User: How does an antibody grip a surface where greasy helical patches lie among charged and polar side chains? The target is an HTH hxlR-type domain-containing protein from Candidatus Kaiserbacteria.

Target: MPRKLPKVCTDCPMSTATKLVGDFWLLLILRALIATSPLRFTQLVELLPGISRRTLTLKLKLAEEEGLITRTEFLVHPPRVEYAITSYGKKLKPVLTAINTFANVPK

Starting antibody Fv: VH: EVQLQQSGTVLARPGTSVKMSCKASGYDFKRTFAHWVKQRPGQGLEWIGSILPALGKTNYKQKFKGKAKLTAVTSASTAYMEVNSLTNEDSAVYYCTRQELTDYLDYWGQGTLVTVSA VL: DIQMTQTTSSLSASLGDRVTIGCRASQDDPDNRNWYQQKPDGAVRLLIYYTDILESGVPSRFSGSGSGTHFSLTISNLEQEDIGTYFCHQDDTPPTTFGSGTKLEIK

The predicted pose of the binder on its target:
Amino acid sequence: MPRKLPKVCTDCPMSTATKLVGDFWLLLILRALIATSPLRFTQLVELLPGISRRTLTLKLKLAEEEGLITRTEFLVHPPRVEYAITSYGKKLKPVLTAINTFANVPK
Amino acid sequence: EVQLQQSGTVLARPGTSVKMSCKASGYDFKRTFAHWVKQRPGQGLEWIGSILPALGKTNYKQKFKGKAKLTAVTSASTAYMEVNSLTNEDSAVYYCTRQELTDYLDYWGQGTLVTVSA
Amino acid sequence: DIQMTQTTSSLSASLGDRVTIGCRASQDDPDNRNWYQQKPDGAVRLLIYYTDILESGVPSRFSGSGSGTHFSLTISNLEQEDIGTYFCHQDDTPPTTFGSGTKLEIK
């Protein structure tokens, strides 16, 4: 069973972490980048069936702002943009494992 | 339900190549890493490399770059490994295994025995 | 590369025994420490992932523990079917590496 968050934990580290790991698409994007980096935008779309390009754009922006990924633009023609997991973002790996373990528990 | 079925035993001569297969069933093959692992007789397990079939993206242990080639055919749910320029040191059992979500290897094929002799 | 050392290459025990197989990593802080069983016929299966999480379908007499650079697999109440070779594994620092194995035999 997942642990229950305190209702009064508005600015604690747990509240911040819950906003990140409670975001369905963000978590799946991070899982893909932990599994293999770097990836281009179109490769992420291929790995994430059902995600819209708008949603992917917004979640990648959020992940970059949170320091979980890097975005690198190569000055070539056509322009190439790559996304890669950071050392900080890799710290979500144990959380992904815990979610997977729970998902496989018999009800 | 999840199964990885590998191709049969190969008897090969030095200097030739071998291509072995790993047919997957019961899961989303094209979005799941397939890994290859080598085991020489009486020895431990050695990682060779991996492939993500949807992207054709490969990673190799340095010593196997140029020695092993990983490919996949997504429509057939089959991963392949080709090992070139065979020597006695390539005599081993080769396993395919999958990494679905995390970095552990939860399902393994039965192994393919390759014997290289003059 | 991270070396995974299993100093005990062979272990002989009686039915019903508790056995412990050790593994030492050459570096501190690998996140993903797994244990695999190889049966005498060559079949390999995952037993433990993330140091101490039991894979689905693996008997509860298997357990894992460890921290830092020292890890262990414990089999309580040894059974005949437990004959085989046990490998530790790290998958946090590329390239992924395995221990040399510990062969378990029944007296």

Advisor: It has to cover the nonpolar patches while giving nearby charges and polar groups suitable partners. All structures and binding effects here are computed and may be mistaken. Numbering runs sequentially along each chain, and the baseline is the best design so far.

User: The first candidate pairs heavy A54W with light I53S. The alanine grazes target E46 and L47, and the isoleucine rests on target T101. Does this weaken or strengthen association?

Advisor: It is predicted to weaken it greatly. No reliable pose emerges. Tryptophan may crowd the site, but the two edits cannot be separated.

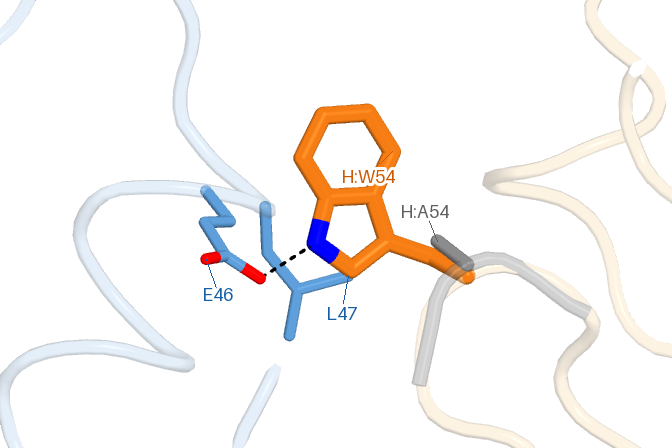
Heavy A54W near target E46 and L47, with the old side chain gray, the new one orange and target residues blue. Dashes in these pictures mark polar contacts in a single prediction; the text counts only contacts that most of the models share.

User: Heavy L101 lies against target R31 and N100. Is L101M worse at binding than the baseline?

Advisor: No, it is predicted to be about equivalent, so the baseline stays. Methionine keeps both contacts and reaches target L96, apparently one serviceable nonpolar chain replacing another.

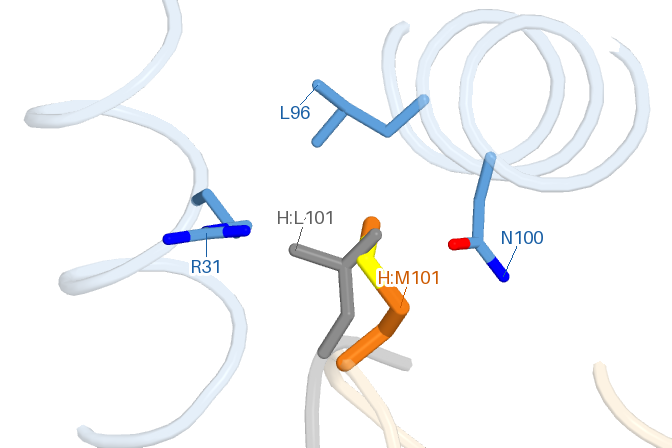
Heavy L101M with target R31, L96 and N100.

User: Heavy F33 covers target A35 and T36, while heavy T102 has no steady partner. Do F33D and T102H compromise recognition?

Advisor: Yes, severely in the prediction. There is no trustworthy pose. Trading an aromatic ring for a charge beside target A35 could be costly, though histidine may contribute.

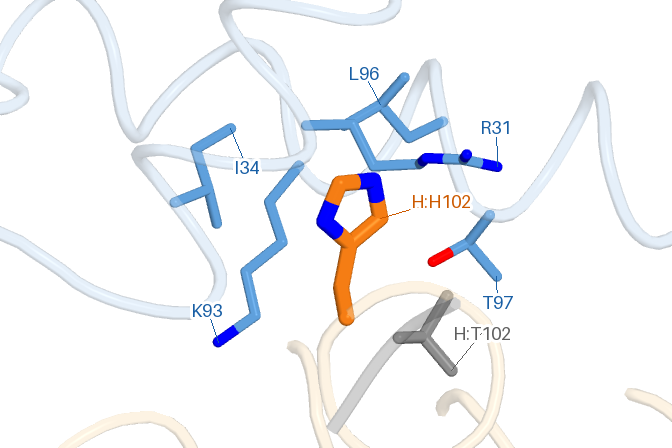
Heavy T102H, overlaid on the earlier pose, with target R31, I34, K93, L96 and T97.

User: What does heavy T102I alone, replacing that unengaged threonine, do to complex formation?

Advisor: Complex formation is predicted to be favoured, and this becomes the baseline. Isoleucine nestles among target R31, I34, A35, K93 and L96. It probably fills a nonpolar hollow lined partly by the carbon stems of arginine and lysine.

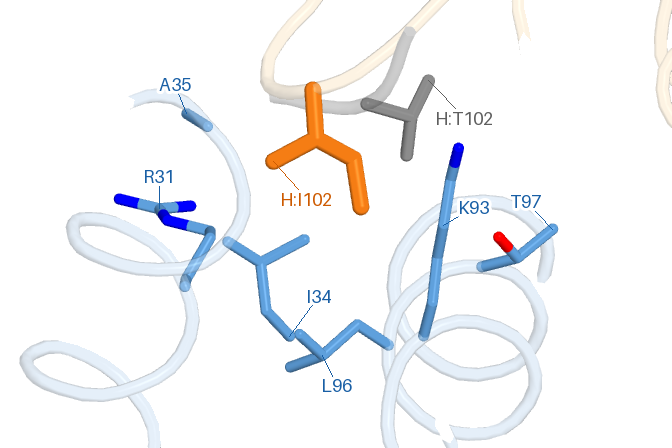
Heavy T102I with target R31, I34, A35, K93, L96 and T97.

User: Heavy R31 hydrogen-bonds to the backbone of target E46 and leans on target L47 and P49. Does R31Y loosen or tighten association?

Advisor: The prediction is looser association. Tyrosine keeps the same contacts, so they do not explain the loss. Removing a positive charge near target E46 might.

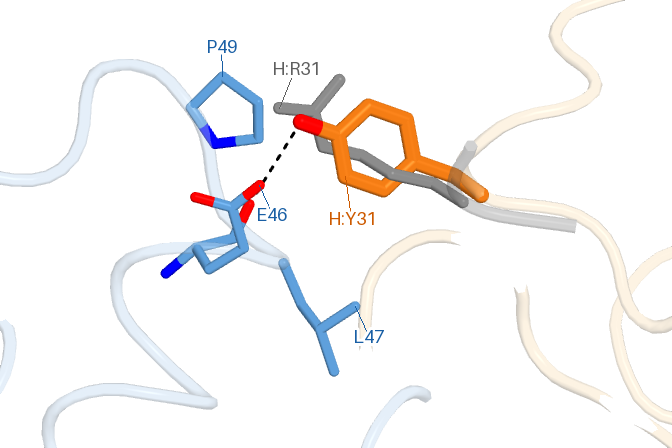
Heavy R31Y with target E46, L47 and P49.

User: Heavy R31W replaces that same arginine, and heavy K57M replaces a lysine hydrogen-bonded to target T36. Is this candidate a worse binder?

Advisor: Yes, it is predicted to be far worse. The pose is uncertain. Both edits remove positive charge, and methionine cannot donate the lysine's hydrogen bond, so either could be responsible.

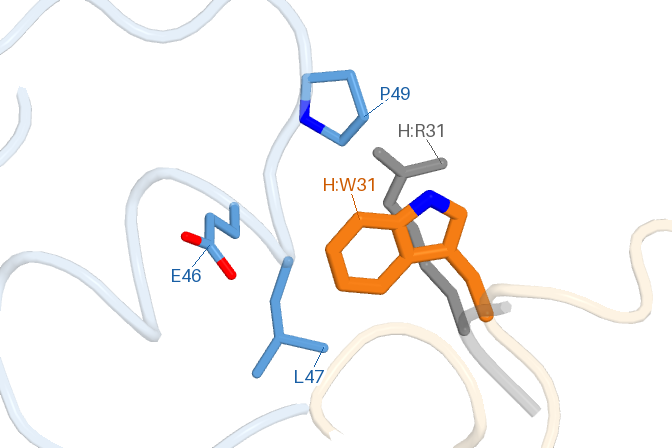
Heavy R31W with target E46, L47 and P49.

User: Heavy L52 sits against target L47, and heavy A54 brushes target E46 and L47. Does recognition suffer with L52Y and A54V?

Advisor: Yes, it is predicted to suffer badly. No convincing pose forms, perhaps because two enlarged side chains compete for room around target L47.

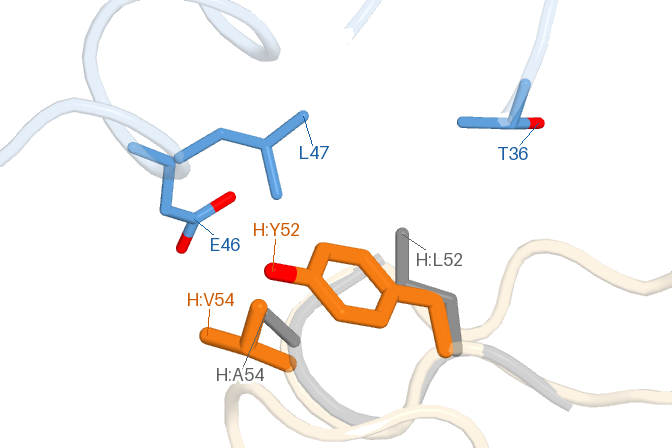
Heavy L52Y and A54V with target T36, E46 and L47.

User: Light N32 only skims target K93, as light Y49 does target T101. How do N32D and Y49H affect complex formation?

Advisor: They are predicted to favour it, and both join the baseline. Light D32 forms a salt bridge with target K93, while the histidine stays marginal. Heavy D103 gives up its own bridge to that lysine and hydrogen-bonds to target N100, taking over from heavy Y104. The new charge pair is a plausible cause, though neither edit is isolated.

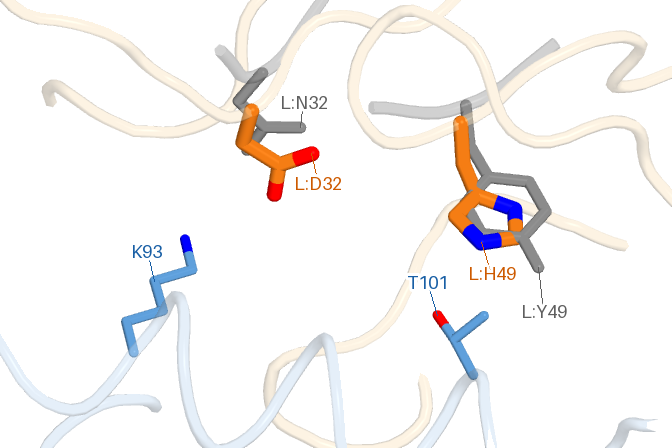
Light N32D and Y49H with target K93 and T101.

User: Heavy L55 meets target Q43, E46 and L47, and heavy Y104 now just brushes target T97 and N100. Do L55I and Y104Q weaken or strengthen association?

Advisor: They strengthen it in the model, and both carry forward. Isoleucine keeps the same partners, glutamine has no steady one, and light D92 gains a salt bridge to target K93. A subtle improvement in fit is possible, but the credit cannot be divided.

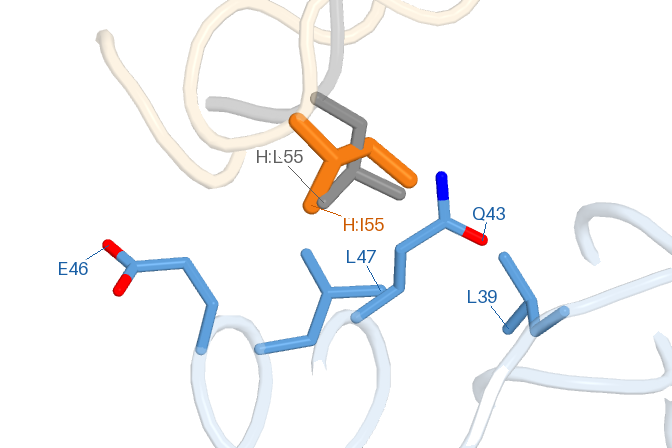
Heavy L55I with target L39, Q43, E46 and L47.

User: Heavy R31 now also forms a salt bridge with target E46, as light D92 does with target K93. Are heavy R31K and light D92Y together worse than the baseline?

Advisor: Yes, predicted binding is worse. Lysine hardly reaches target E46, L47 and P49. Tyrosine lies on target K90 and K93, with a backbone hydrogen bond to K90. Both salt bridges vanish, which likely outweighs that gain.

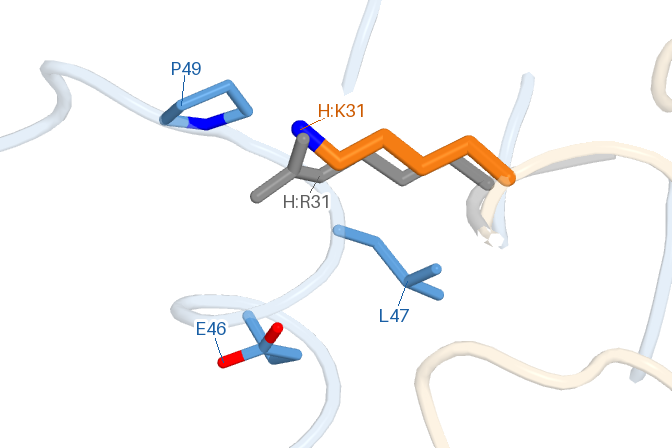
Heavy R31K with target E46, L47 and P49.

User: Do heavy F33N and L52Y, replacing the ring on target A35 and T36 and the leucine on target L47, compromise recognition?

Advisor: Yes, predicted recognition drops sharply. Asparagine hydrogen-bonds to target T36 and the A35 backbone, and tyrosine touches target T36 and L47. However, heavy R31 and K57 lose hydrogen bonds, suggesting that the new contacts disturb their neighbours.

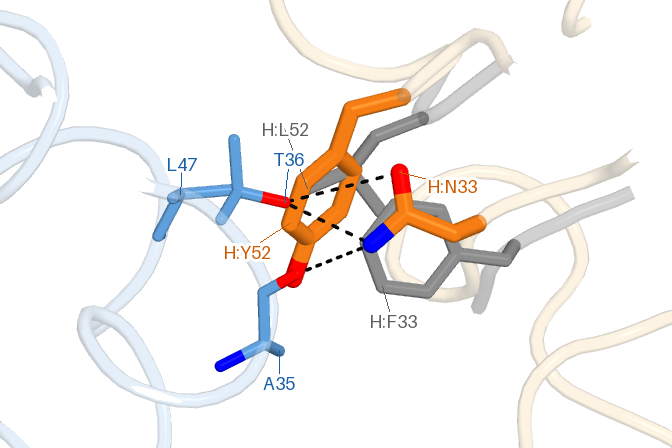
Heavy F33N and L52Y with target A35, T36 and L47.

User: Light I53 rests on target T101. What is expected of I53N for complex formation?

Advisor: It is predicted to be essentially unaffected, and the baseline keeps isoleucine. Asparagine scarcely touches the threonine, so this contact seems to matter little.

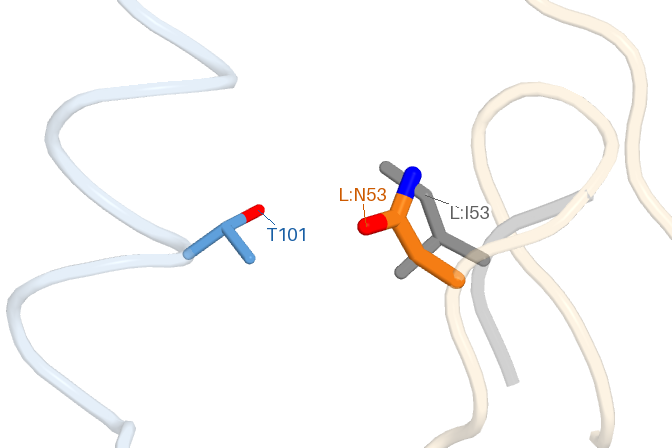
Light I53N beside target T101.

User: Heavy I102 occupies the hollow by target I34 and L96, and light D32 pairs with target K93. Which way do heavy I102K and light D32E shift association?

Advisor: They are predicted to weaken it. Lysine loses target A35 and L96 and puts positive charge close to target K93, which the longer glutamate touches without a salt bridge. Repulsion, poorer packing and lost pairing could all contribute.

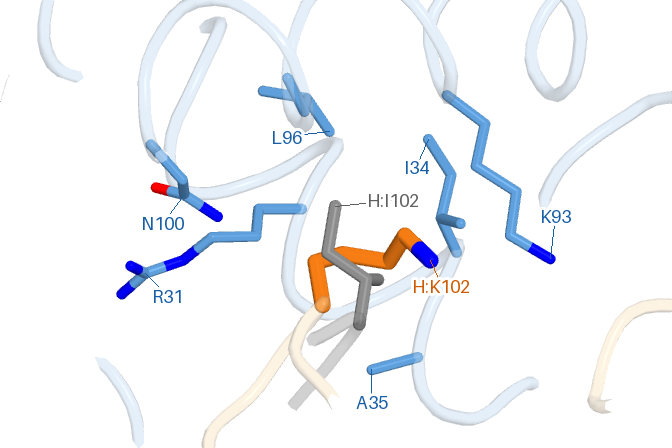
Heavy I102K with target R31, I34, A35, K93, L96 and N100.

User: Heavy K57 hydrogen-bonds to target T36 and the S37 and P38 backbone, while heavy L101 contacts target R31 and A35. Is a candidate with K57F and L101I worse at binding?

Advisor: Yes, far worse by prediction. Isoleucine retains its partners, but phenylalanine only grazes target T36. The lost hydrogen bonds are the likelier cause, since exposed loop carbonyls suit a donor.

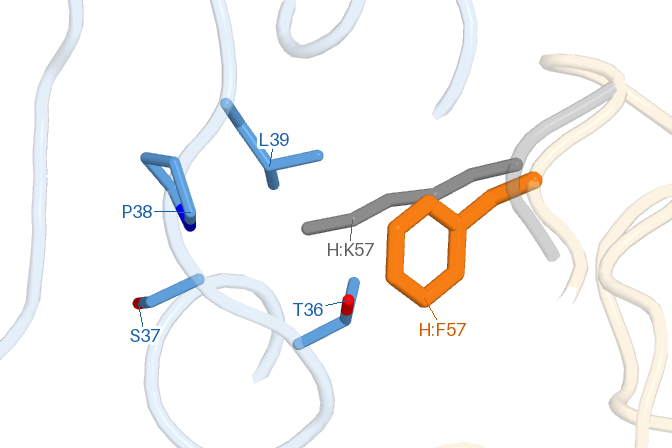
Heavy K57F with target T36, S37, P38 and L39.

User: Heavy L52 touches target L47, and heavy I55 touches target Q43, E46 and L47. Do L52Q and I55L impair recognition?

Advisor: Yes, the predicted impairment is large. Both keep their partners, but heavy R31 leaves target L47 and heavy K57 loses hydrogen bonds. Earlier baselines have leucine at heavy 55, so the polar glutamine is the stronger suspect.

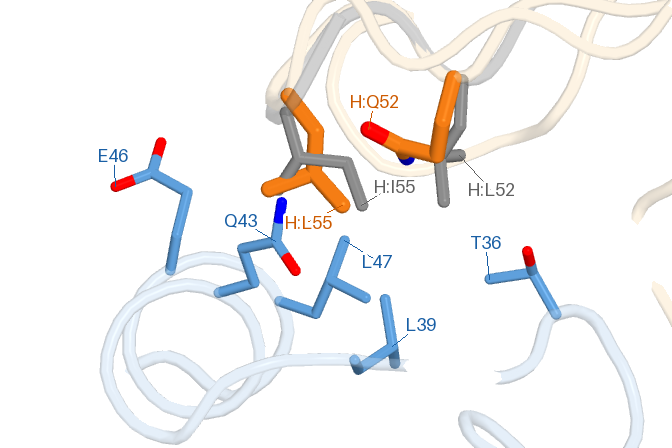
Heavy I55L and L52Q with target T36, L39, Q43, E46 and L47.

User: How does heavy L52A alone, shortening the leucine on target L47, affect complex formation?

Advisor: It is predicted to be strongly disfavoured. Alanine makes no steady contact, and heavy R31 and K57 again lose hydrogen bonds. Leucine's size and nonpolar shape probably keep these neighbours seated.

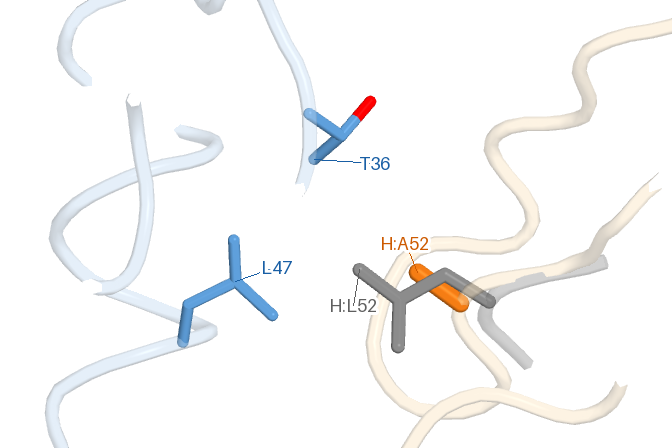
Heavy L52A with target T36 and L47.

User: Heavy F33 lies over target A35 and T36, and heavy L101 against target R31 and A35. Do F33E and L101R weaken or strengthen association?

Advisor: The model has them weakening it greatly. Glutamate hydrogen-bonds to target T36 and arginine lies against target N100, while heavy I102 also loses target A35. Charged replacements seem to strip that alanine of its nonpolar cover.

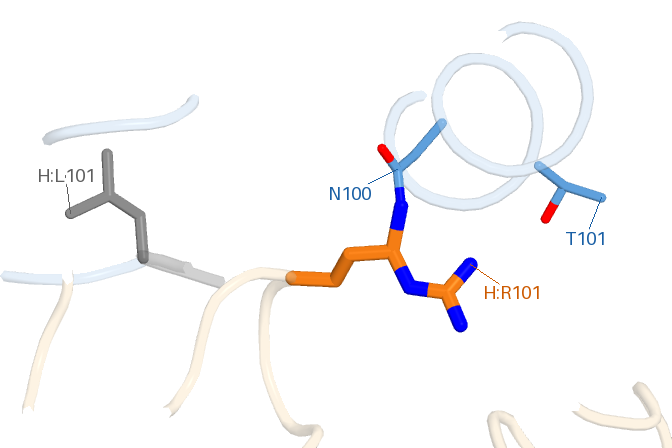
Heavy L101R, with the old binder overlaid on the new pose, near target N100 and T101.

User: Heavy R31 engages target E46, L47 and P49, and heavy A54 skims E46 and L47. Are R31K and A54H worse than the baseline?

Advisor: Yes, predicted binding is much worse. Histidine packs against target E46 and L47 and hydrogen-bonds to the E46 backbone, but lysine only grazes target P49, and heavy K57 loses its hydrogen bonds. Charge alone apparently cannot replace arginine's reach, though histidine may also displace the loop.

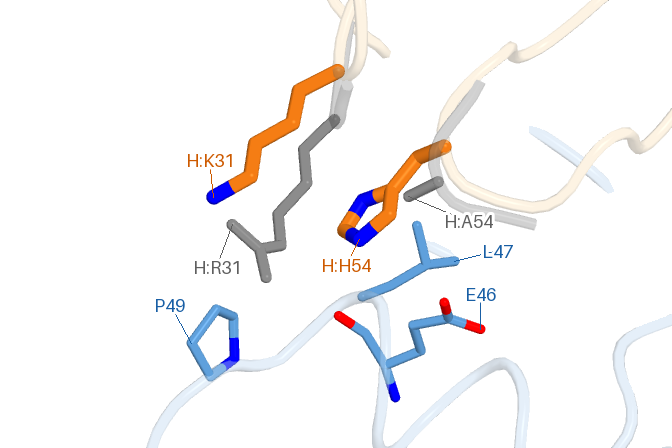
Heavy R31K and A54H with target E46, L47 and P49.

User: Which design is best overall?

Advisor: The one carrying heavy L55I, T102I and Y104Q with light N32D and Y49H. It is predicted to bind far better than the start, with a confidently modelled interface.

Final design: VH: EVQLQQSGTVLARPGTSVKMSCKASGYDFKRTFAHWVKQRPGQGLEWIGSILPAIGKTNYKQKFKGKAKLTAVTSASTAYMEVNSLTNEDSAVYYCTRQELIDQLDYWGQGTLVTVSA VL: DIQMTQTTSSLSASLGDRVTIGCRASQDDPDDRNWYQQKPDGAVRLLIHYTDILESGVPSRFSGSGSGTHFSLTISNLEQEDIGTYFCHQDDTPPTTFGSGTKLEIK

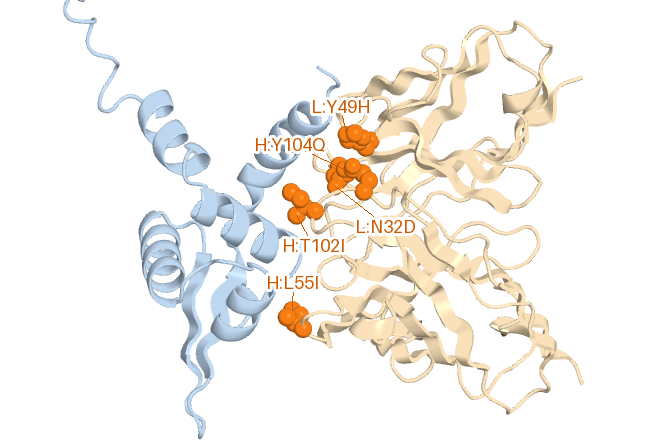
The whole final complex, with the target pale blue, the binder pale orange and side chains that differ from the start as orange spheres.

User: What does this target want from a binder?

Advisor: The predictions favour nonpolar packing bordered by well-placed charges. Isoleucine at heavy 102 fills the hollow by target I34 and L96, with leucine or methionine beside it at heavy 101. Heavy F33 covers target A35 and T36, and heavy L52 and I55 cover target L47.

Around that core, they favour arginine at heavy 31 for target E46, which also pairs with heavy K30, and lysine at heavy 57 for the target's T36 to P38 loop. Aspartates at light 32 and 92 pair with target K93, and heavy D103 hydrogen-bonds to target N100. Light 53 tolerates a polar swap.

They argue against shrinking heavy L52 or putting tyrosine at heavy 31. With less certainty, because the evidence comes from paired edits, they also discourage enlarging heavy 52 or 54, making heavy 33 polar, removing the donor at heavy 57, and placing positive charge at heavy 101 or 102.